# Reading a binder's interface, one variant at a time

Target: Peptidase M48 domain-containing protein

Target sequence: MTEDIEVSRHHAVRFPGISPRAYEHPVDRGALATLRAVPGFAQVVKAVSGFYNERGERLMALASSIRVGPKQYPELDRLRHECAETLDLPAVPNVFVYQDPRVQASAVGMDEPFIRISTGLVELMGHESLRFVLGHEMGHVLSGHTVYRTIMVRLISLQMSLSWTPVSALGIRAIIAALREWYRKAELSCDRAGLLCGQDPTAALRAQIQIAGGVDPSRIDIPSFLQQAAEYESVEDIRDSFLKLKFVETETHPFAVVRAAQLQKWAASEEYRAILAGDYPRRDDDAPTSDWKDDLKSAAKSYKDSWSTSADPLTKVFSDVGEAVSSTAGKVWNKFGNGSGNGNGSGNGSGSGSGSGE

Starting binder sequence, the first parent: SLDSLSPEDKKKLSEEFLKAIDKFIESLDEIEEKSGDGFDDDSLDALEKARQSFFEDSVKVFDKYGGSPEEAVKVYFDAMSSMFEEAAR

Modelled complex:
């Protein structure tokens, strides 16, 4: 225990046995089960899986990329092992560096997922931001997301030629929409996994900004970016809520401002601090509770009551805005964001529609 | 697209969606009545079918008012995620 802390000044607390439920965003919990219940989903998964060549993609990675190891990108190889140990992955995923000036990373594959990172990302990001990115991708591996992401990408590319599909055109549109909605939620969860690996909210925010803009962090004013995020989240007009949906409908990833706001809110939470203290769900304890029927029925009745008593429940659903974290993000940033790096949780991603400030 | 709906039509859509929620709750009641064991295969299959029916009802309600499948999926995901999160505590 003490030796692990002293080996790395940036070494994170490790989480043996951690369940994906520990870092799943609330909107992601049950999202995969919800996706699987979409009619025709299993048949579409089977059909699309027949077009996917995982062996070919792995062979192409071996042929055209640099596999990270003790003698090739050794700094990245250390991060690869540290992130896998922090999240207690059963196998350490291969990581490949490929030539691309864009800032990109992904977890790829169905049965044996691996991680791809562009040279543009490796050259742009500092050590702790790279840790965040690897931790994010390993979150996808640990959560089993890569299968459904691969299906989503293939299905979107194939939708123009739907005569081969076992479901109707309306059914395919619904399945694609469900996959996109699910994956956007999964991205929020894996940002949390990345933060658990680095335990540095400032480095996580820097990485998220760089992915969004591909620029040097010195050219970004973090208080201004957080104000931008707060402005986006504070929009409550019904026309603007539907506009937000139209923009998001075609995207497989949440917008960078949403990701940053949500992650910084979680970093400031007692939930995050509890995980760091060793209080987190374990994967051996992932069995359903004995009261699921009563609990689910009670939750469904509560949702019905919430819907029926709301003045405009449709606008509430289509808004990206959760409860805005007020201007306290600036206060938390000043307390922890001055290059400390040791602080847990920062509410830097909060949104505010108020002009009052504090 | 739902953004052009009159307040009257939005209210009607919301009321019809409430009926879909009620039907889902009735399905949960039936599952509870048939089984005492929370995790037997028959109960889980029934839950899966209940969710499939709720999804289909959601698409039908939204289509009736000119809503897209994407809009119906958003509302369906919101309902299911809220219910499962609350149930999981």
């Amino acid at each position: 225990m003490t030796e692990d802390i002293e080996v790395s000044r940036h070494h994170a607390v490790r989480f043996p046995g951690i369940s994906p439920r520990a870092y799943e965003h609330p909107v992601d919990r049950g999202a995969l089960a919800t996706l699987r219940a979409v009619p025709g989903f299993a048949q579409v998964v089977k059909a699309v899986s027949g077009f996917y060549n995982e062996r070919g993609e792995r062979l192409m990675a071996l042929a055209s990329s640099i596999r990270v190891g003790p003698k090739q990108y050794p700094e990245l190889d250390r991060l690869r092992h540290e992130c896998a140990e922090t999240l207690d992955l059963p196998a350490v995923p291969n990581v490949f560096v490929y030539q691309d000036p864009r800032v990109q990373a992904s977890a790829v594959g169905m049965d044996e997922p691996f991680i791809r990172i562009s040279t543009g990302l490796v050259e742009l990001m500092g050590h702790e931001s790279l840790r965040f990115v690897l931790g994010h991708e390993m979150g996808h591996v640990l959560s089993g997301h890569t299968v459904y992401r691969t299906i989503m990408v293939r299905l979107i590319s194939l939708q123009m030629s739907l005569s081969w599909t076992p479901v109707s055109a309306l059914g395919i549109r619904a399945i694609i929409a469900a996959l996109r909605e699910w994956y956007r939620k999964a991205e929020l969860s894996c940002d949390r996994a990345g933060l658990l690996c680095g335990q540095d909210p400032t480095a996580a925010l820097r990485a998220q900004i760089q992915i969004a803009g591909g620029v040097d962090p010195s050219r970004i004013d973090i208080p201004s970016f957080l104000q931008q995020a707060a402005e986006y989240e504070s929009v409550e007009d019904i026309r603007d809520s539907f506009l937000k949906l139209k923009f998001v409908e075609t995207e497989t990833h949440p917008f960078a401002v949403v990701r940053a706001a949500q992650l910084q809110k979680w970093a400031a939470s007692e939930e995050y601090r509890a995980i760091l203290a060793g209080d987190y769900p374990r994967r051996d304890d992932d069995a359903p509770t004995s009261d699921w029927k009563d609990d689910l029925k009670s939750a469904a009745k509560s949702y019905k009551d919430s819907w029926s008593t709301s003045a405009d429940p449709l606008t509430k659903v289509f808004s990206d805005v959760g409860e805005a974290v007020s201007s306290t993000a600036g206060k938390v940033w000043n307390k922890f964001g001055n290059g400390s790096g040791n602080g847990n949780g920062s509410g830097n991603g909060s949104g505010s529609g108020s002009g009052s400030g504090e | 697209s739902l953004d052009s709906l009159s307040p009257e039509d939005k209210k009607k859509l919301s009321e019809e969606f409430l009926k879909a929620i009620d039907k889902f709750i009735e399905s949960l009641d039936e599952i509870e009545e048939k089984s005492g064991d929370g995790f037997d295969d028959d109960s889980l299959d029934a839950l899966e079918k209940a969710r499939q029916s709720f999804f289909e009802d959601s698409v039908k309600v939204f289509d009736k008012y000119g809503g897209s499948p994407e809009e119906a999926v958003k509302v369906y995901f919101d309902a299911m995620s809220s219910m499962f999160e609350e149930a999981a505590r």

Every structure and every binding effect described here is computed, not measured, and would need experiments to confirm it.

## The first loop and the far end of helix 3

What happens when the binder's F39, in the loop after helix 1, becomes aspartate, and F84, near the end of helix 3, becomes leucine (F39D + F84L)?

Result: This variant is a far better predicted binder than the parent, and both substitutions are carried forward. F39 packs on the target's P288, S290 and W292, while D39 has no lasting contact. At 84, phenylalanine packs on L296 and leucine packs on G30 instead. The binder's F24 also gains contact with A300. A smaller nonpolar side chain may suit position 84, but these contacts do not explain so large a gain, and the two substitutions are not separated.

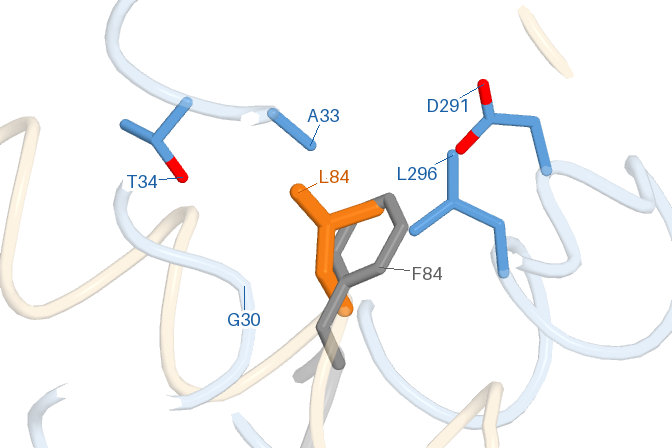
Close-up of F84L, with the old side chain in gray, the new one in orange and target residues G30, A33, T34, D291 and L296 in blue. Throughout, dashed lines are the polar contacts of just the one model drawn; the discussion ignores those that don't recur across predictions.

How does the new parent respond to a reshaped nonpolar side chain in helix 1 and a larger one in helix 3 (I21L + S81M)?

Result: The pair is predicted to impair binding, so the parent stays. I21 packs on the target's Y303, K304 and W307; L21 keeps the first two and loses W307. S81 makes only slight contact with the target, whereas M81 packs on V27, G30, A31 and T34. The binder's E85 gains V27, but F24 loses A300. Perhaps the nonpolar contact lost around helix 1 costs more than methionine's added contact returns.

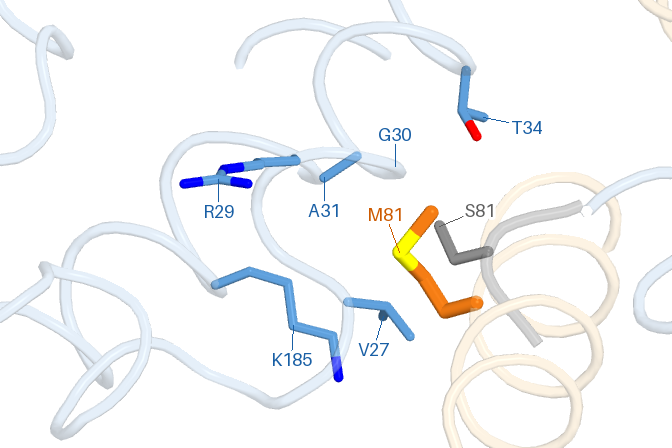
Close-up of S81M beside target residues V27, R29, G30, A31, T34 and K185.

## The charged and polar positions of helix 3

Can two charged residues in the middle of helix 3 give way to a small polar one and a nonpolar one (K74S + D78V)?

Result: Affinity is expected to fall sharply, and the substitutions are dropped. In the parent, K74 forms a salt bridge with the target's E181 and packs on L245 and F318, despite sitting near the like-charged K185. D78 hydrogen-bonds to Y303 and packs on V317. Neither replacement has a reliably modelled placement, so its new contacts cannot be read. Serine has no charge to offer E181, and valine's side chain cannot hydrogen-bond to Y303, which may account for the drop.

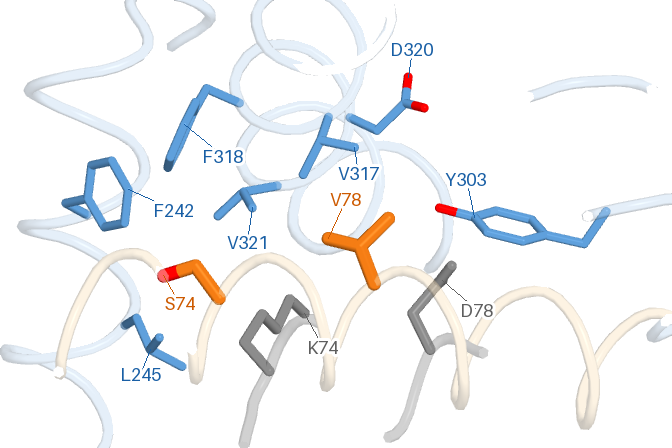
Close-up of K74S + D78V with target residues F242, L245, Y303, V317, F318, D320 and V321.

What if both ends of helix 3 receive small or polar replacements (P69Q + E85S)?

Result: Predicted binding is about the same, and the parent is kept. P69, at the start of the helix, packs on the target's R173 and A174. Q69 packs on L170 and its side chain hydrogen-bonds to that residue's backbone. At the other end, E85 packs on P26, while the side chain of S85 hydrogen-bonds to the backbone of P26. Lost packing and gained hydrogen bonds may roughly cancel.

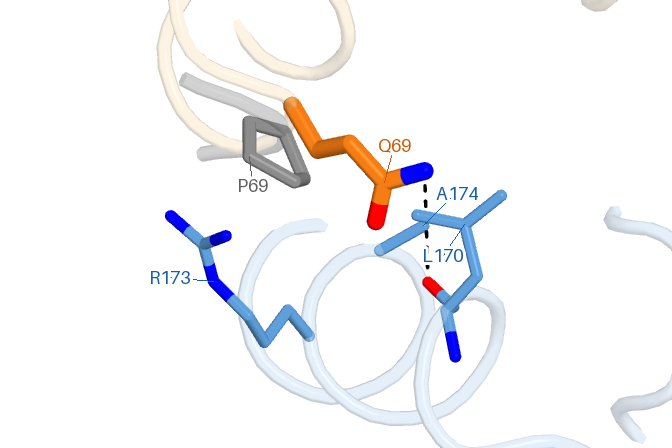
Close-up of P69Q with target residues L170, R173 and A174.

Does a nonpolar side chain serve at both 69 and 78 (P69V + D78L)?

Result: This is a poorer predicted binder, so the parent remains in place. V69 packs on the target's L170 as well as R173 and A174, a slightly wider contact than proline's. L78 still packs on V317 but lacks D78's hydrogen bond to Y303. Elsewhere, K74 gains packing on E181 but comes near the like-charged R184, and I21 loses W307. The missing polar partner for Y303 is a plausible cause.

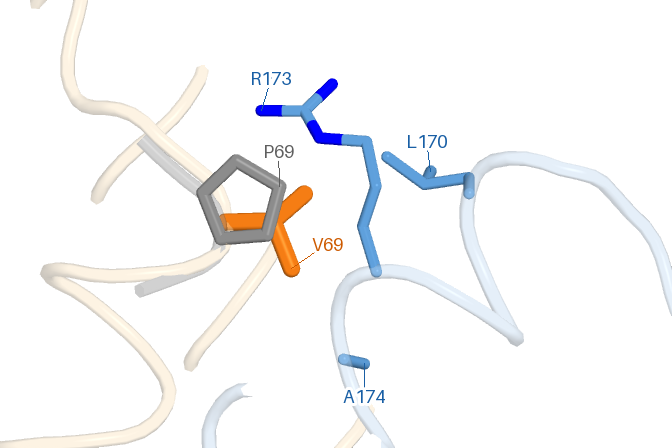
Close-up of P69V with target residues L170, R173 and A174.

How do an aromatic ring at 71 and a polar side chain at 87, both in helix 3, affect the parent (E71H + A87N)?

Result: The variant is expected to reduce affinity and is not adopted. H71 packs on the target's L245 and F318, just as E71 does. A87 packs on D295 and L296, but N87 keeps only D295. Three neighbors also lose contacts: K74 with L245, V75 with W307 and E85 with P26. Polar asparagine may suit the nonpolar L296 less well than alanine, though the blame cannot be divided between the two substitutions.

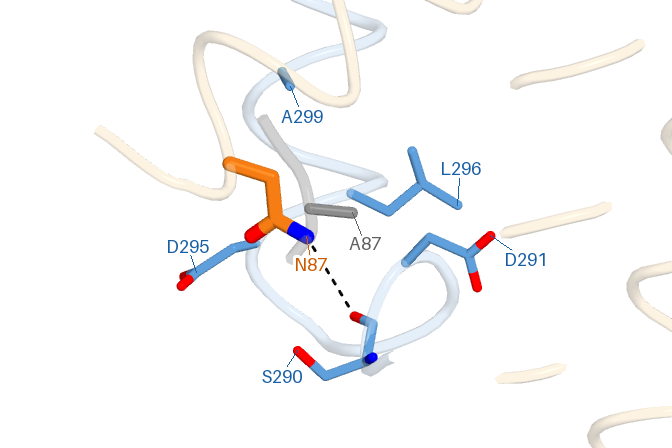
Close-up of A87N with target residues S290, D291, D295, L296 and A299.

What follows from a larger aromatic at 71 together with a positive charge at 84 (E71Y + L84K)?

Result: Binding is predicted to be strongly impaired, and the parent stands. Y71 packs on the same target residues as E71, L245 and F318. L84 packs on G30, whereas K84 packs on R29. The binder's Y76 gains a hydrogen bond to the backbone of T34, and M83 gains packing on L296. Against that, K10 loses I238, while I21 and V75 both lose W307. Placing lysine beside arginine brings two positive charges together, a likely penalty.

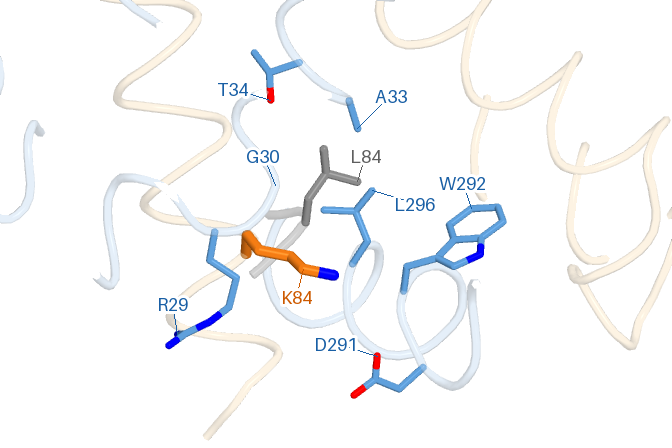
Close-up of L84K with target residues R29, G30, A33, T34, D291, W292 and L296.

## The N-terminal loop and the charged face of helix 1

Does it matter if the N-terminal loop turns polar at residue 2 and an acid late in helix 1 is shortened (L2Q + E32D)?

Result: Hardly at all by prediction, and the parent is retained. L2 packs on the target's F242; Q2 has no lasting contact. E32 packs on K293 and forms a salt bridge with K297, close to the like-charged D294. D32 keeps these features and adds a salt bridge with K293. Two binder residues lose packing, S14 on W307 and F62 on L314. The extra charge pairing may offset the lost nonpolar contact.

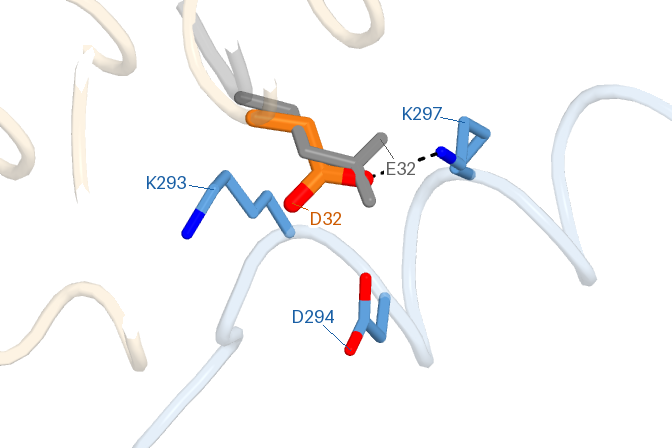
Close-up of E32D with target residues K293, D294 and K297.

Can residue 3 in the loop carry a longer acid while K74 in helix 3 becomes nonpolar (D3E + K74I)?

Result: The pair makes a poorer predicted binder, and the parent is unchanged. E3 keeps D3's salt bridge with the target's K246 and adds packing on F242. I74 packs on E181, L245 and F318, but the salt bridge between K74 and E181 is gone. Since the contacts at residue 3 are preserved, the lost charge pairing at 74 is the likelier cause.

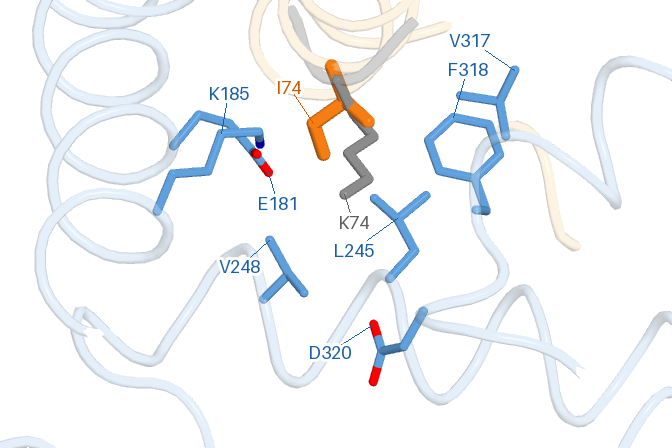
Close-up of K74I with target residues E181, K185, L245, V248, V317, F318 and D320.

What does a longer acid in helix 1 do when joined with valine at the start of helix 3 (D29E + P69V)?

Result: Binding is predicted to improve, so both substitutions join the parent. D29 forms a salt bridge with the target's K297; E29 packs on K297 and forms its salt bridge with K301. P69 packs on R173 and A174, while V69 packs on L170 and A174. Glutamate's longer side chain may suit this lysine-rich patch. The same P69V accompanies a decline when paired with D78L, so the partner matters, and valine's own share stays unknown.

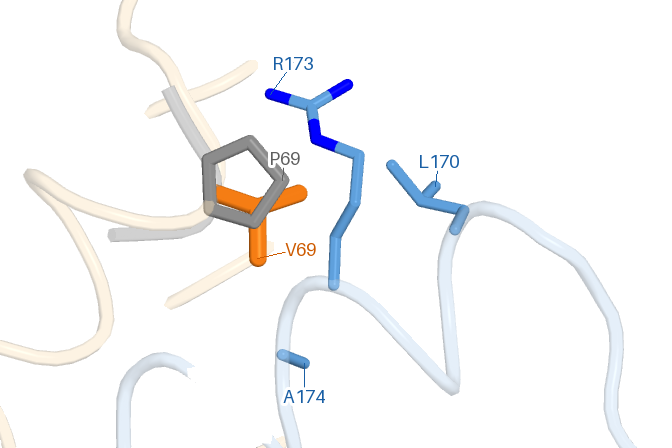
Close-up of P69V with target residues L170, R173 and A174.

How does the updated parent take a branched side chain at residue 2 and a slightly larger one at 81 (L2I + S81T)?

Result: The variant is expected to enhance affinity and becomes the new parent. I2 packs on the target's F242, though L2 also reaches F318. S81 makes only slight contact, whereas T81 packs on A31, T34 and K185. One contact is lost elsewhere, between the binder's L44 and W292. Threonine's modest extra bulk may fill space that serine leaves, but the two effects are not separated.

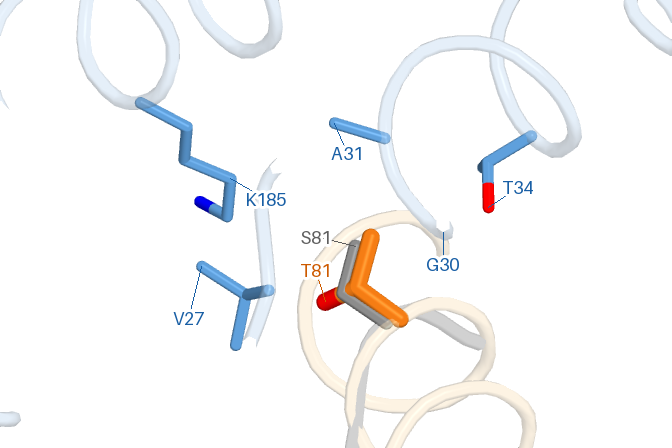
Close-up of S81T with target residues V27, G30, A31, T34 and K185.

## Helix 3's nonpolar face and the interface edge

Is there anything to gain from removing a charge at 34 in helix 1 and branching the side chain at 83 in helix 3 (K34A + M83I)?

Result: Predicted affinity barely moves, and the parent is kept. Residue 34 has no lasting target contact as either lysine or alanine. M83 and I83 both pack on the target's A299, A300 and Y303, and L47 gains packing on L296. One nonpolar side chain replaces another at 83, which fits the small effect.

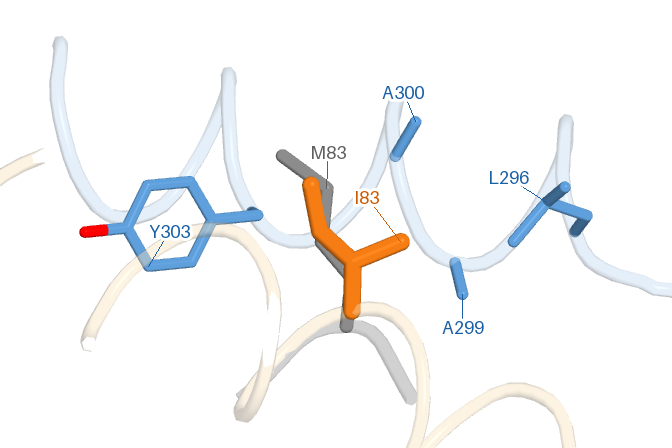
Close-up of M83I with target residues L296, A299, A300 and Y303.

What do two added lysines do, one in the loop at 38 and one in helix 2 at 44 (G38K + L44K)?

Result: The prediction is essentially level with the parent, which stays. G38 makes only slight contact with the target's K293; at K38 the binder's backbone hydrogen-bonds to K293. Residue 44 has no lasting contact before or after. Neither new side chain gains a clear target partner, consistent with the small effect.

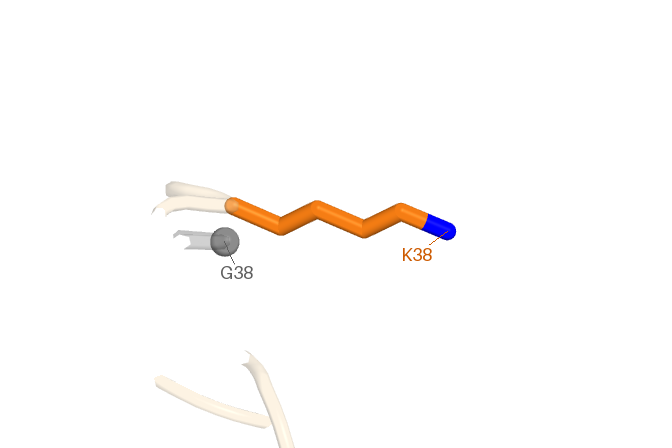
Close-up of G38K, where no target residue is close enough to be drawn.

## The finished interface

The best design is the last parent, carrying F39D + F84L + D29E + P69V + L2I + S81T. It is a far better predicted binder than the starting design.

Final binder sequence: SIDSLSPEDKKKLSEEFLKAIDKFIESLEEIEEKSGDGDDDDSLDALEKARQSFFEDSVKVFDKYGGSVEEAVKVYFDAMTSMLEEAAR

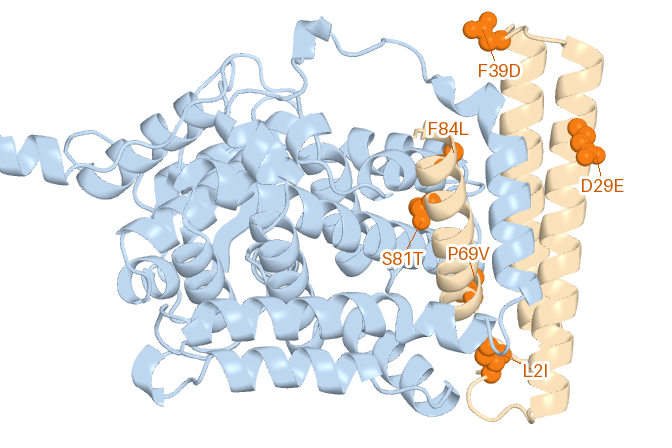
The whole final complex, with the target in pale blue, the binder in pale orange and the side chains that differ from the start as orange spheres.

## What this target wants from a binder

The predictions favor a nonpolar core edged with well-matched charges. On helix 1, L13, F17, L18, I21 and I25 meet the target's L314, W307, Y303 and A300. On helix 3, V73 and F77 cover A174, A178 and nearby residues. Most of these positions are untested, so their importance is inferred from contacts alone.

Charge matters around that core. Acids at 22, 29 and 32 suit the target's K304, K301 and K297, and glutamate at 29 appears in a favorable pair. Position 74 favors lysine, facing E181: both replacements accompany losses. Position 78 favors aspartate, which hydrogen-bonds to Y303: both nonpolar replacements also accompany losses. Keeping E71 looks prudent, though its two replacements were always tested with a partner.

Size needs care at the end of helix 3. Leucine at 84 and threonine at 81 belong to improved variants, while lysine at 84 and methionine at 81 belong to weaker ones. Positions 2, 69, 83 and 85 seem more tolerant, and 39 needs no aromatic. The predictions advise against removing charged partners, placing positive charge near R29, or assuming that more contact always means stronger binding.